Mutational analysis of a minibinder against a NIPSNAP domain-containing protein

The target is a NIPSNAP domain-containing protein with the sequence: MLHQLRIYEIFERNKAAFHARFRDHAARIMARHGFKIVAMWETRSATRTEFAYILAWPDAETKAARWASFMADPEWTEIKRVTAIEHGDLVGAIEDRLMVLTDYSPRL

The starting design is a 75-residue minibinder: MDFRNLSKEDEKEFEEIYQKALEFAKEKNSKVLYLAAFALEKDFEGGDEEFDYSFYKDFFPEDLAEEIYNFFKRR

All structures and effects on binding described here are computed, and none has been measured.

The first mutant, F38V/F59Y, has improved predicted affinity over the starting design. In binder helix 2, the smaller V38 still touches target A72. In helix 3, Y59 keeps the ring against target A64 and A68 and adds a hydrogen bond to the A64 backbone. That bond may help, although the mutations are not tested separately. Some other contacts lapse, including the salt bridge from binder D43 to target K80. This mutant becomes the running best.

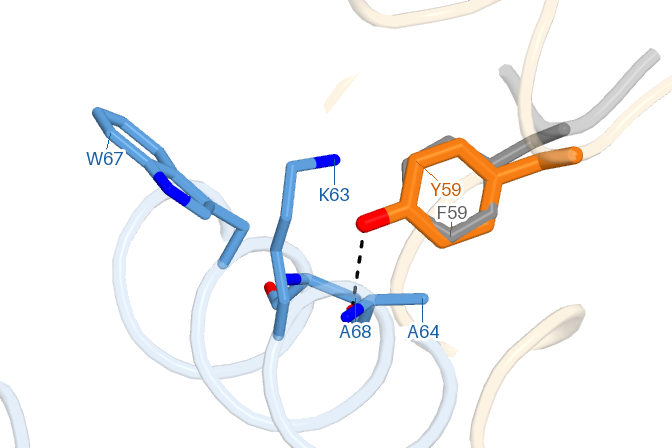
F59Y beside target K63, A64, W67 and A68, with the old side chain gray, the new one orange and target residues blue. The close-ups each come from a single predicted structure, whose polar contacts are dashed; the text counts only contacts that most of the models share.

If K42R is made, the binder is predicted to bind about equally well. K42, in helix 2, rests against target T77. Arginine keeps that contact, reaches target P74 and hydrogen-bonds to the A72 backbone. The extra contacts bring no clear benefit, so K42 stays.

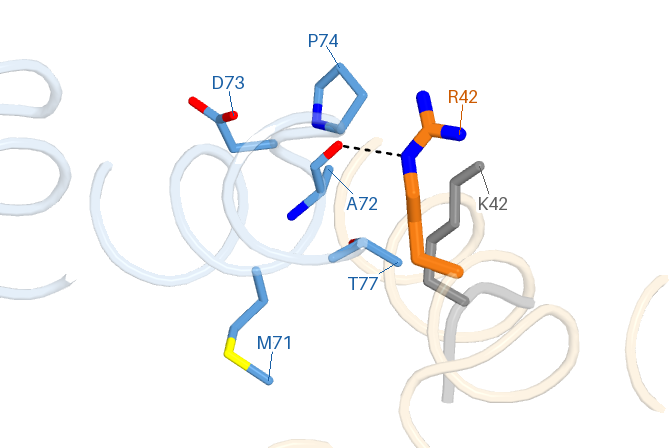
K42R with target M71, A72, P74 and T77.

With A39L, the modelled grip on the target weakens. A39, in helix 2, sits against target M71, and leucine also reaches A68 and A72. However, binder V38 loses target A72 and binder K42 loses target T77, suggesting that the added bulk displaces the helix. New contacts from binder E49 do not compensate, and alanine is kept.

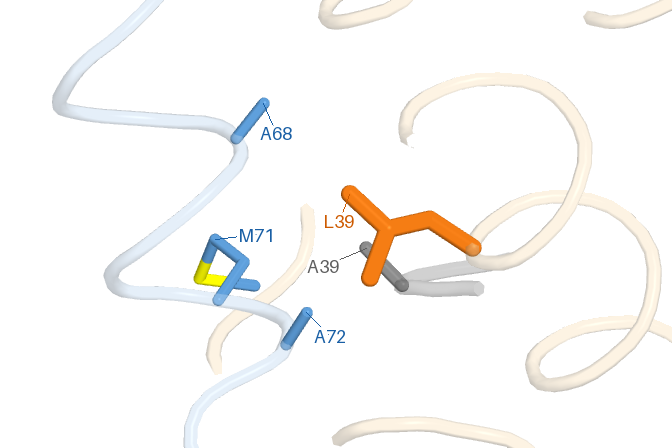
A39L with target A68, M71 and A72.

E49G improves predicted affinity over the running best. This loop glutamate forms a salt bridge with target R21 and touches V91, whereas glycine only grazes target D89. Elsewhere, binder D43 regains its bridge to target K80, and binder F55 again meets target A68. A more flexible loop may let these neighbours settle into place. E49G is carried forward.

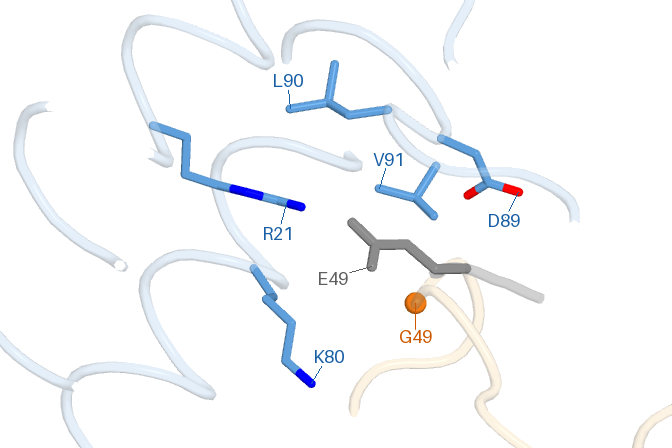
E49G with target R21, K80, D89 and V91.

If D48K is made, binding is expected to stay about the same. D48 lies in the binder loop, just within reach of target A84 and D89. Lysine could in principle pair with D89, but it makes no lasting contact and is not adopted.

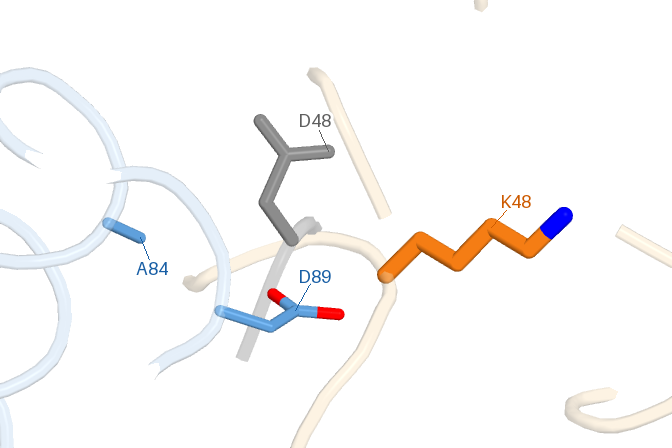
D48K with target A84 and D89.

With A39E, the predicted grip is far worse. Glutamate still touches target M71, but binder L35 loses target S69 and A72, and binder V38 also loses A72. New hydrogen bonds from binder K42 do not offset this. As with leucine, a larger residue seems to unseat helix 2, and placing a charge against a nonpolar surface probably adds to the cost. A39 stays.

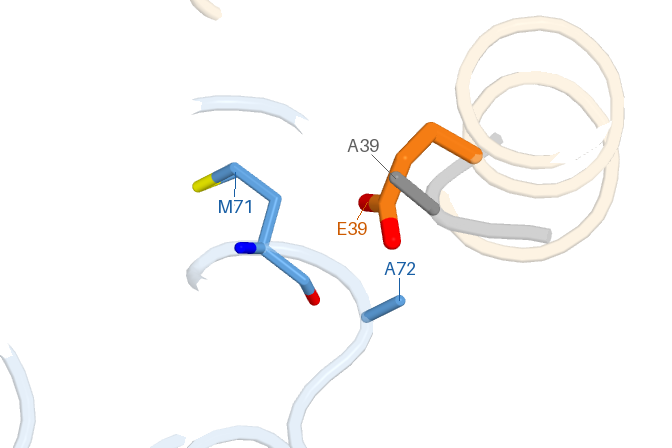
A39E with target M71 and A72.

L35V diminishes predicted affinity versus the running best. From helix 2, L35 spans target A68, S69 and A72, while valine reaches only A68. Leucine's length appears necessary to cover this patch of small side chains, and it is retained.

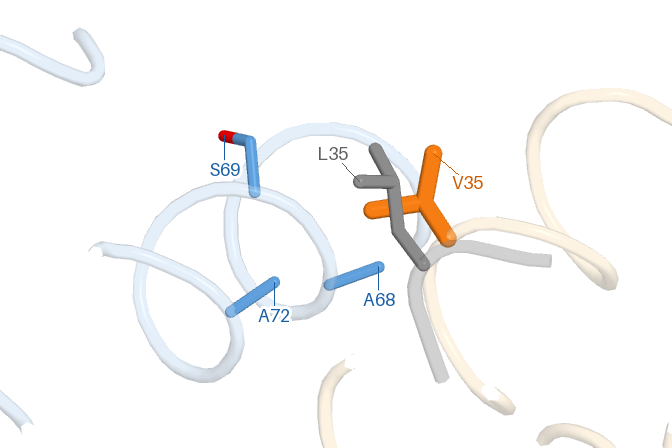
L35V with target A68, S69 and A72.

If Y59W is made, the binder is predicted to bind far worse. In the running best, Y59 lies against target A64 and A68 and hydrogen-bonds to the backbone of both. Tryptophan keeps only the bond to A64 and rests on target W67 and A68. Binder D43 also loses target K80, and binder F55 loses A68. The larger ring, which lacks a hydroxyl, probably fits poorly here, and Y59 stays.

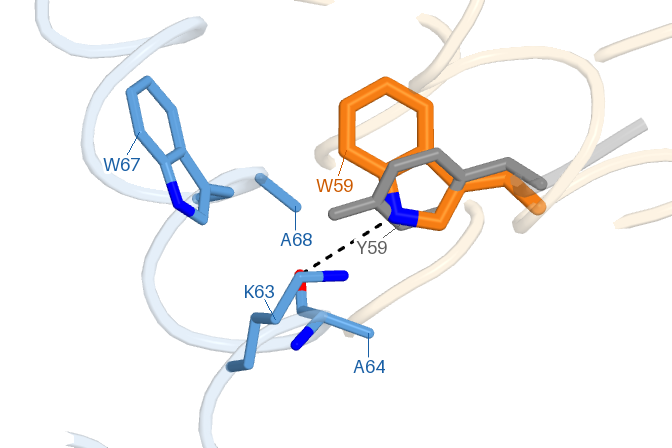
Y59W with target K63, A64, W67 and A68.

With R4Q/D48S, the modelled grip improves. Loop position 4 has no steady contact before or after, and S48 skims target A84 and D89 as aspartate did. Nearby, binder E50 settles against target L90 and D89, despite sharing the latter's charge. Removing a negative charge at 48 may ease the loop's approach, but neither mutation is tested alone. The pair joins the running best.

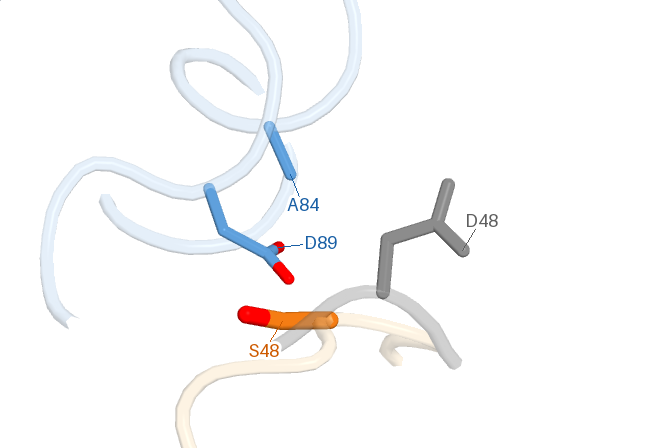
D48S with target A84 and D89.

E50A/D52L greatly diminishes predicted affinity. In the binder loop, E50 forms a salt bridge with target R21, hydrogen-bonds to the L90 backbone and touches V91. Binder D52 pairs with target R6 and lies against I94. Neither replacement holds any contact, and binder G49 and S54 lose their hydrogen bonds to the target too. The acids likely anchor the loop to the two arginines, which nonpolar side chains cannot do. Both acids are kept.

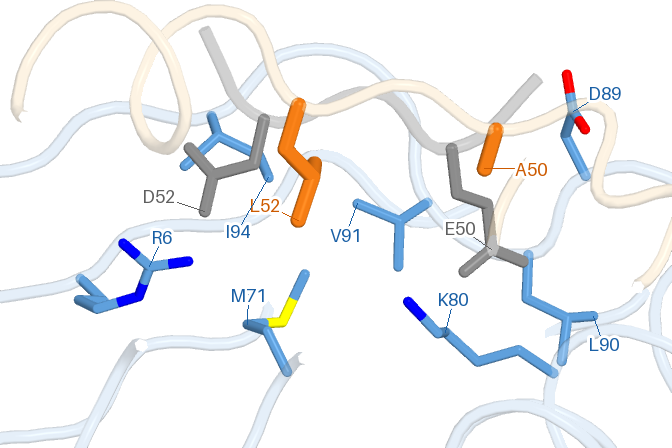
E50A/D52L with target R6, D89, L90, V91 and I94.

If E11K/K42N is made, weaker binding is predicted. Position 11, in helix 1, makes no steady contact with either side chain. N42 still touches target T77 and adds hydrogen bonds to it and to the A72 backbone, while binder S54 loses target R6 and D96. The contacts do not show which mutation is responsible, and both are dropped.

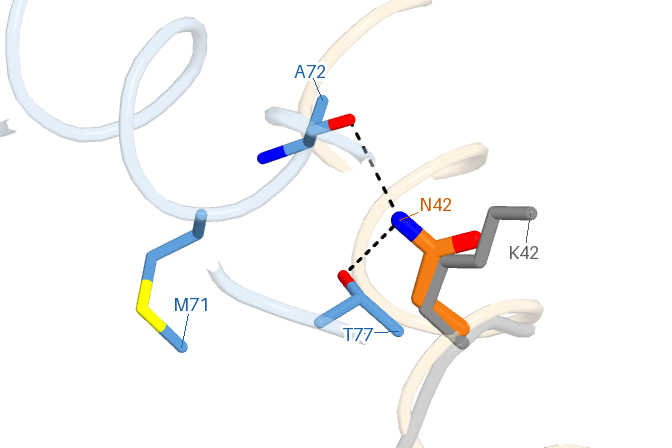
K42N with target M71, A72 and T77.

With D52L/D58E, the computed grip is far weaker. L52 again gives up target R6 and I94. In helix 3, E58 loses the salt bridge that aspartate made with target K63 but stays near the negative charge of target D96. Binder F51 gains nonpolar contacts with target Y8, M71 and I94, which apparently cannot replace the lost charge pairs. The mutant is set aside.

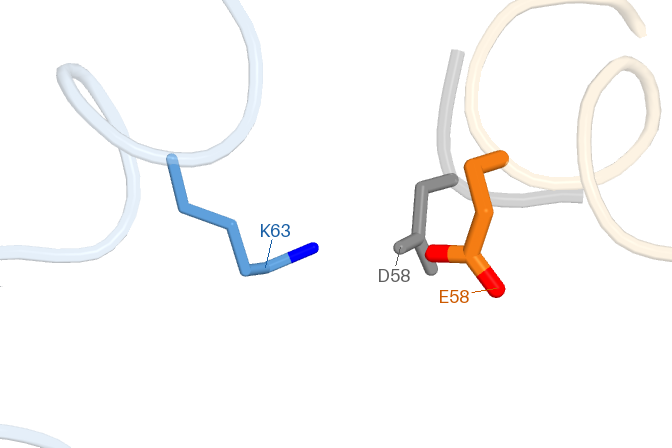
D58E with target K63.

D58E/R74V roughly retains the predicted affinity of the running best. Here E58 preserves the salt bridge to target K63, and position 74, in binder helix 4, engages the target with neither side chain. Neither mutation is carried forward.

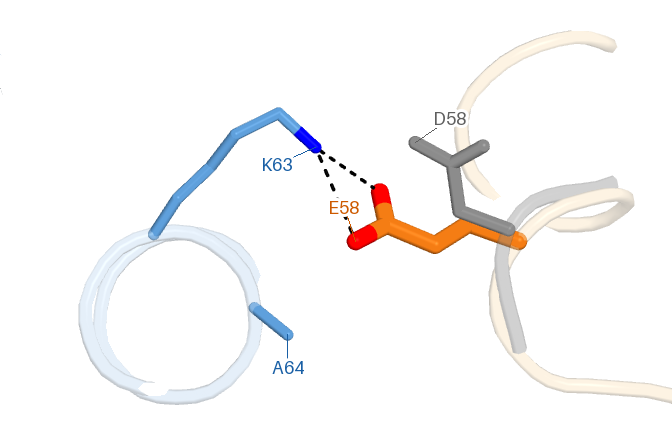
D58E, from D58E/R74V, with target K63 and A64.

If D58E is made alone, the binder is expected to bind about equally well. Either acid can reach target K63, and D58 stays. This points to D52L as the main cause of the large loss in D52L/D58E, although the two mutations could also interact.

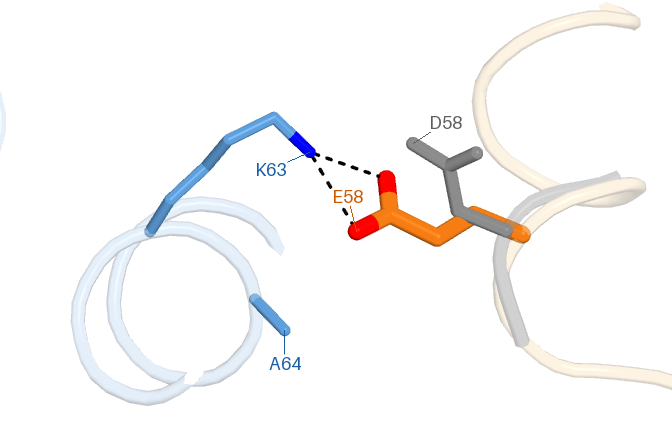
D58E alone, with target K63 and A64.

With E23K, the predicted grip is about the same. Neither side chain at this helix 1 position holds a target contact, which may explain why reversing the charge matters so little. The running best is unchanged.

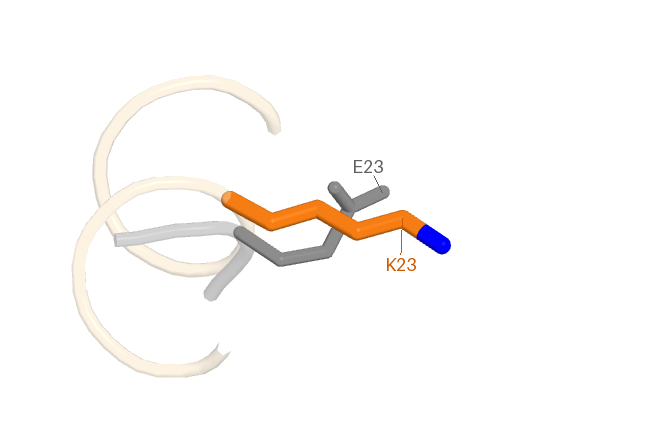
E23K, with no target residue close enough to be drawn.

D58E/N70D leaves predicted affinity about level with the running best. E58 again pairs with target K63, and position 70, in helix 4, stays out of the interface. Binder S54 loses target R6 and D96 without evident cost, suggesting that those contacts are secondary. The pair is not adopted.

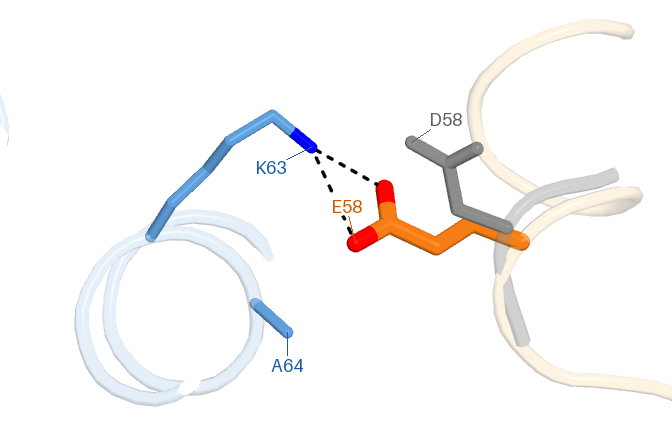
D58E, from D58E/N70D, with target K63 and A64.

If Y34L/D58E is made, modelled binding is much the same. Although it adjoins binder L35 in helix 2, position 34 has no stable target contact as tyrosine or leucine. E58 maintains the bridge to target K63, and the running best stands.

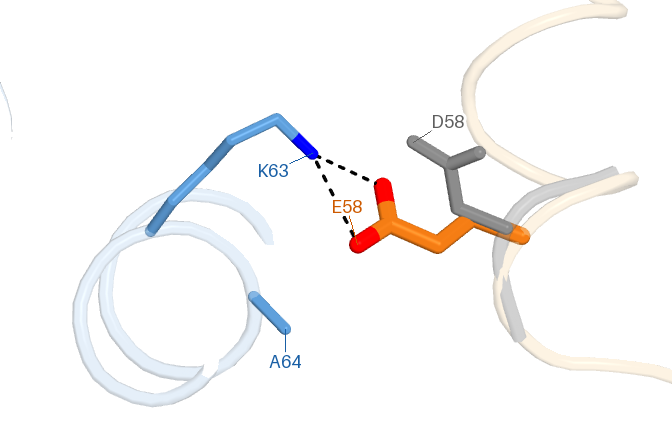
D58E, from Y34L/D58E, with target K63 and A64.

With V38Q/G46S, the binder is predicted to grip about as well as before. Q38 touches target A72, as valine and phenylalanine did, so this position seems permissive. At the end of helix 2, G46 brushes target R81, and serine adds only a glancing contact with T77. Neither mutation is kept.

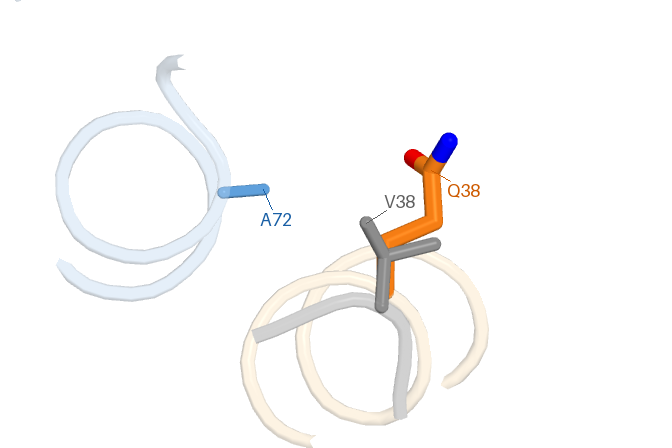
V38Q with target A72.

A39I/D52V sharply diminishes predicted affinity. The binder cannot be placed reliably on the target, so no new contacts can be described. The mutant enlarges the alanine facing target M71 and removes the acid paired with target R6. Earlier mutants suggest that both changes are harmful, but their shares cannot be separated. Both are discarded.

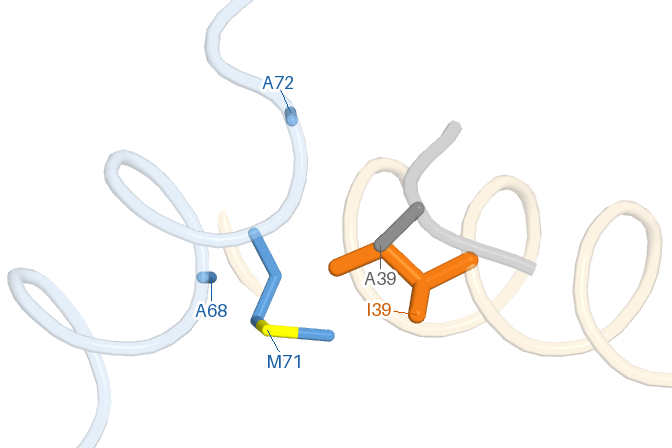
A39I with target A68, M71 and A72.

The best design overall is R4Q/F38V/D48S/E49G/F59Y, which has a confidently modelled interface and is predicted to bind far better than the start. Its sequence is: MDFQNLSKEDEKEFEEIYQKALEFAKEKNSKVLYLAAVALEKDFEGGSGEFDYSFYKDYFPEDLAEEIYNFFKRR

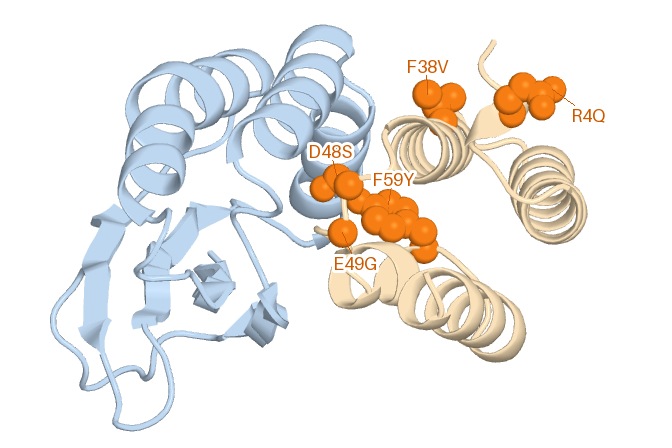
The final complex, with the target pale blue, the binder pale orange and side chains that differ from the start as orange spheres.

The predictions favor a binder that covers the target helix from A64 to A72 with closely fitted, mostly nonpolar side chains. On the binder, this means leucine at 35 for reach, a small alanine at 39 against target M71, and tyrosine at 59 to hydrogen-bond to the target backbone at A64 and A68. Binder V32 and F55 complete this surface, although neither is varied.

Around that patch, the predictions favor acids facing the target's basic residues. The best supported is binder D52 with target R6. Binder E50 pairs with target R21, binder D43 with target K80, and either acid at binder 58 with target K63. In the loop, glycine is preferred to glutamate at 49, and serine at 48 is favored in combination with Q4. Position 38 accepts several side chains, and 42 accepts lysine or arginine.

The changes to avoid, by these predictions, are bulk or charge at binder 39, a shorter side chain at 35, tryptophan at 59, and nonpolar replacements for the loop acids that pair with arginine, especially D52. Extra contacts at one position are a poor guide to predicted affinity unless the rest of the interface is also taken into account.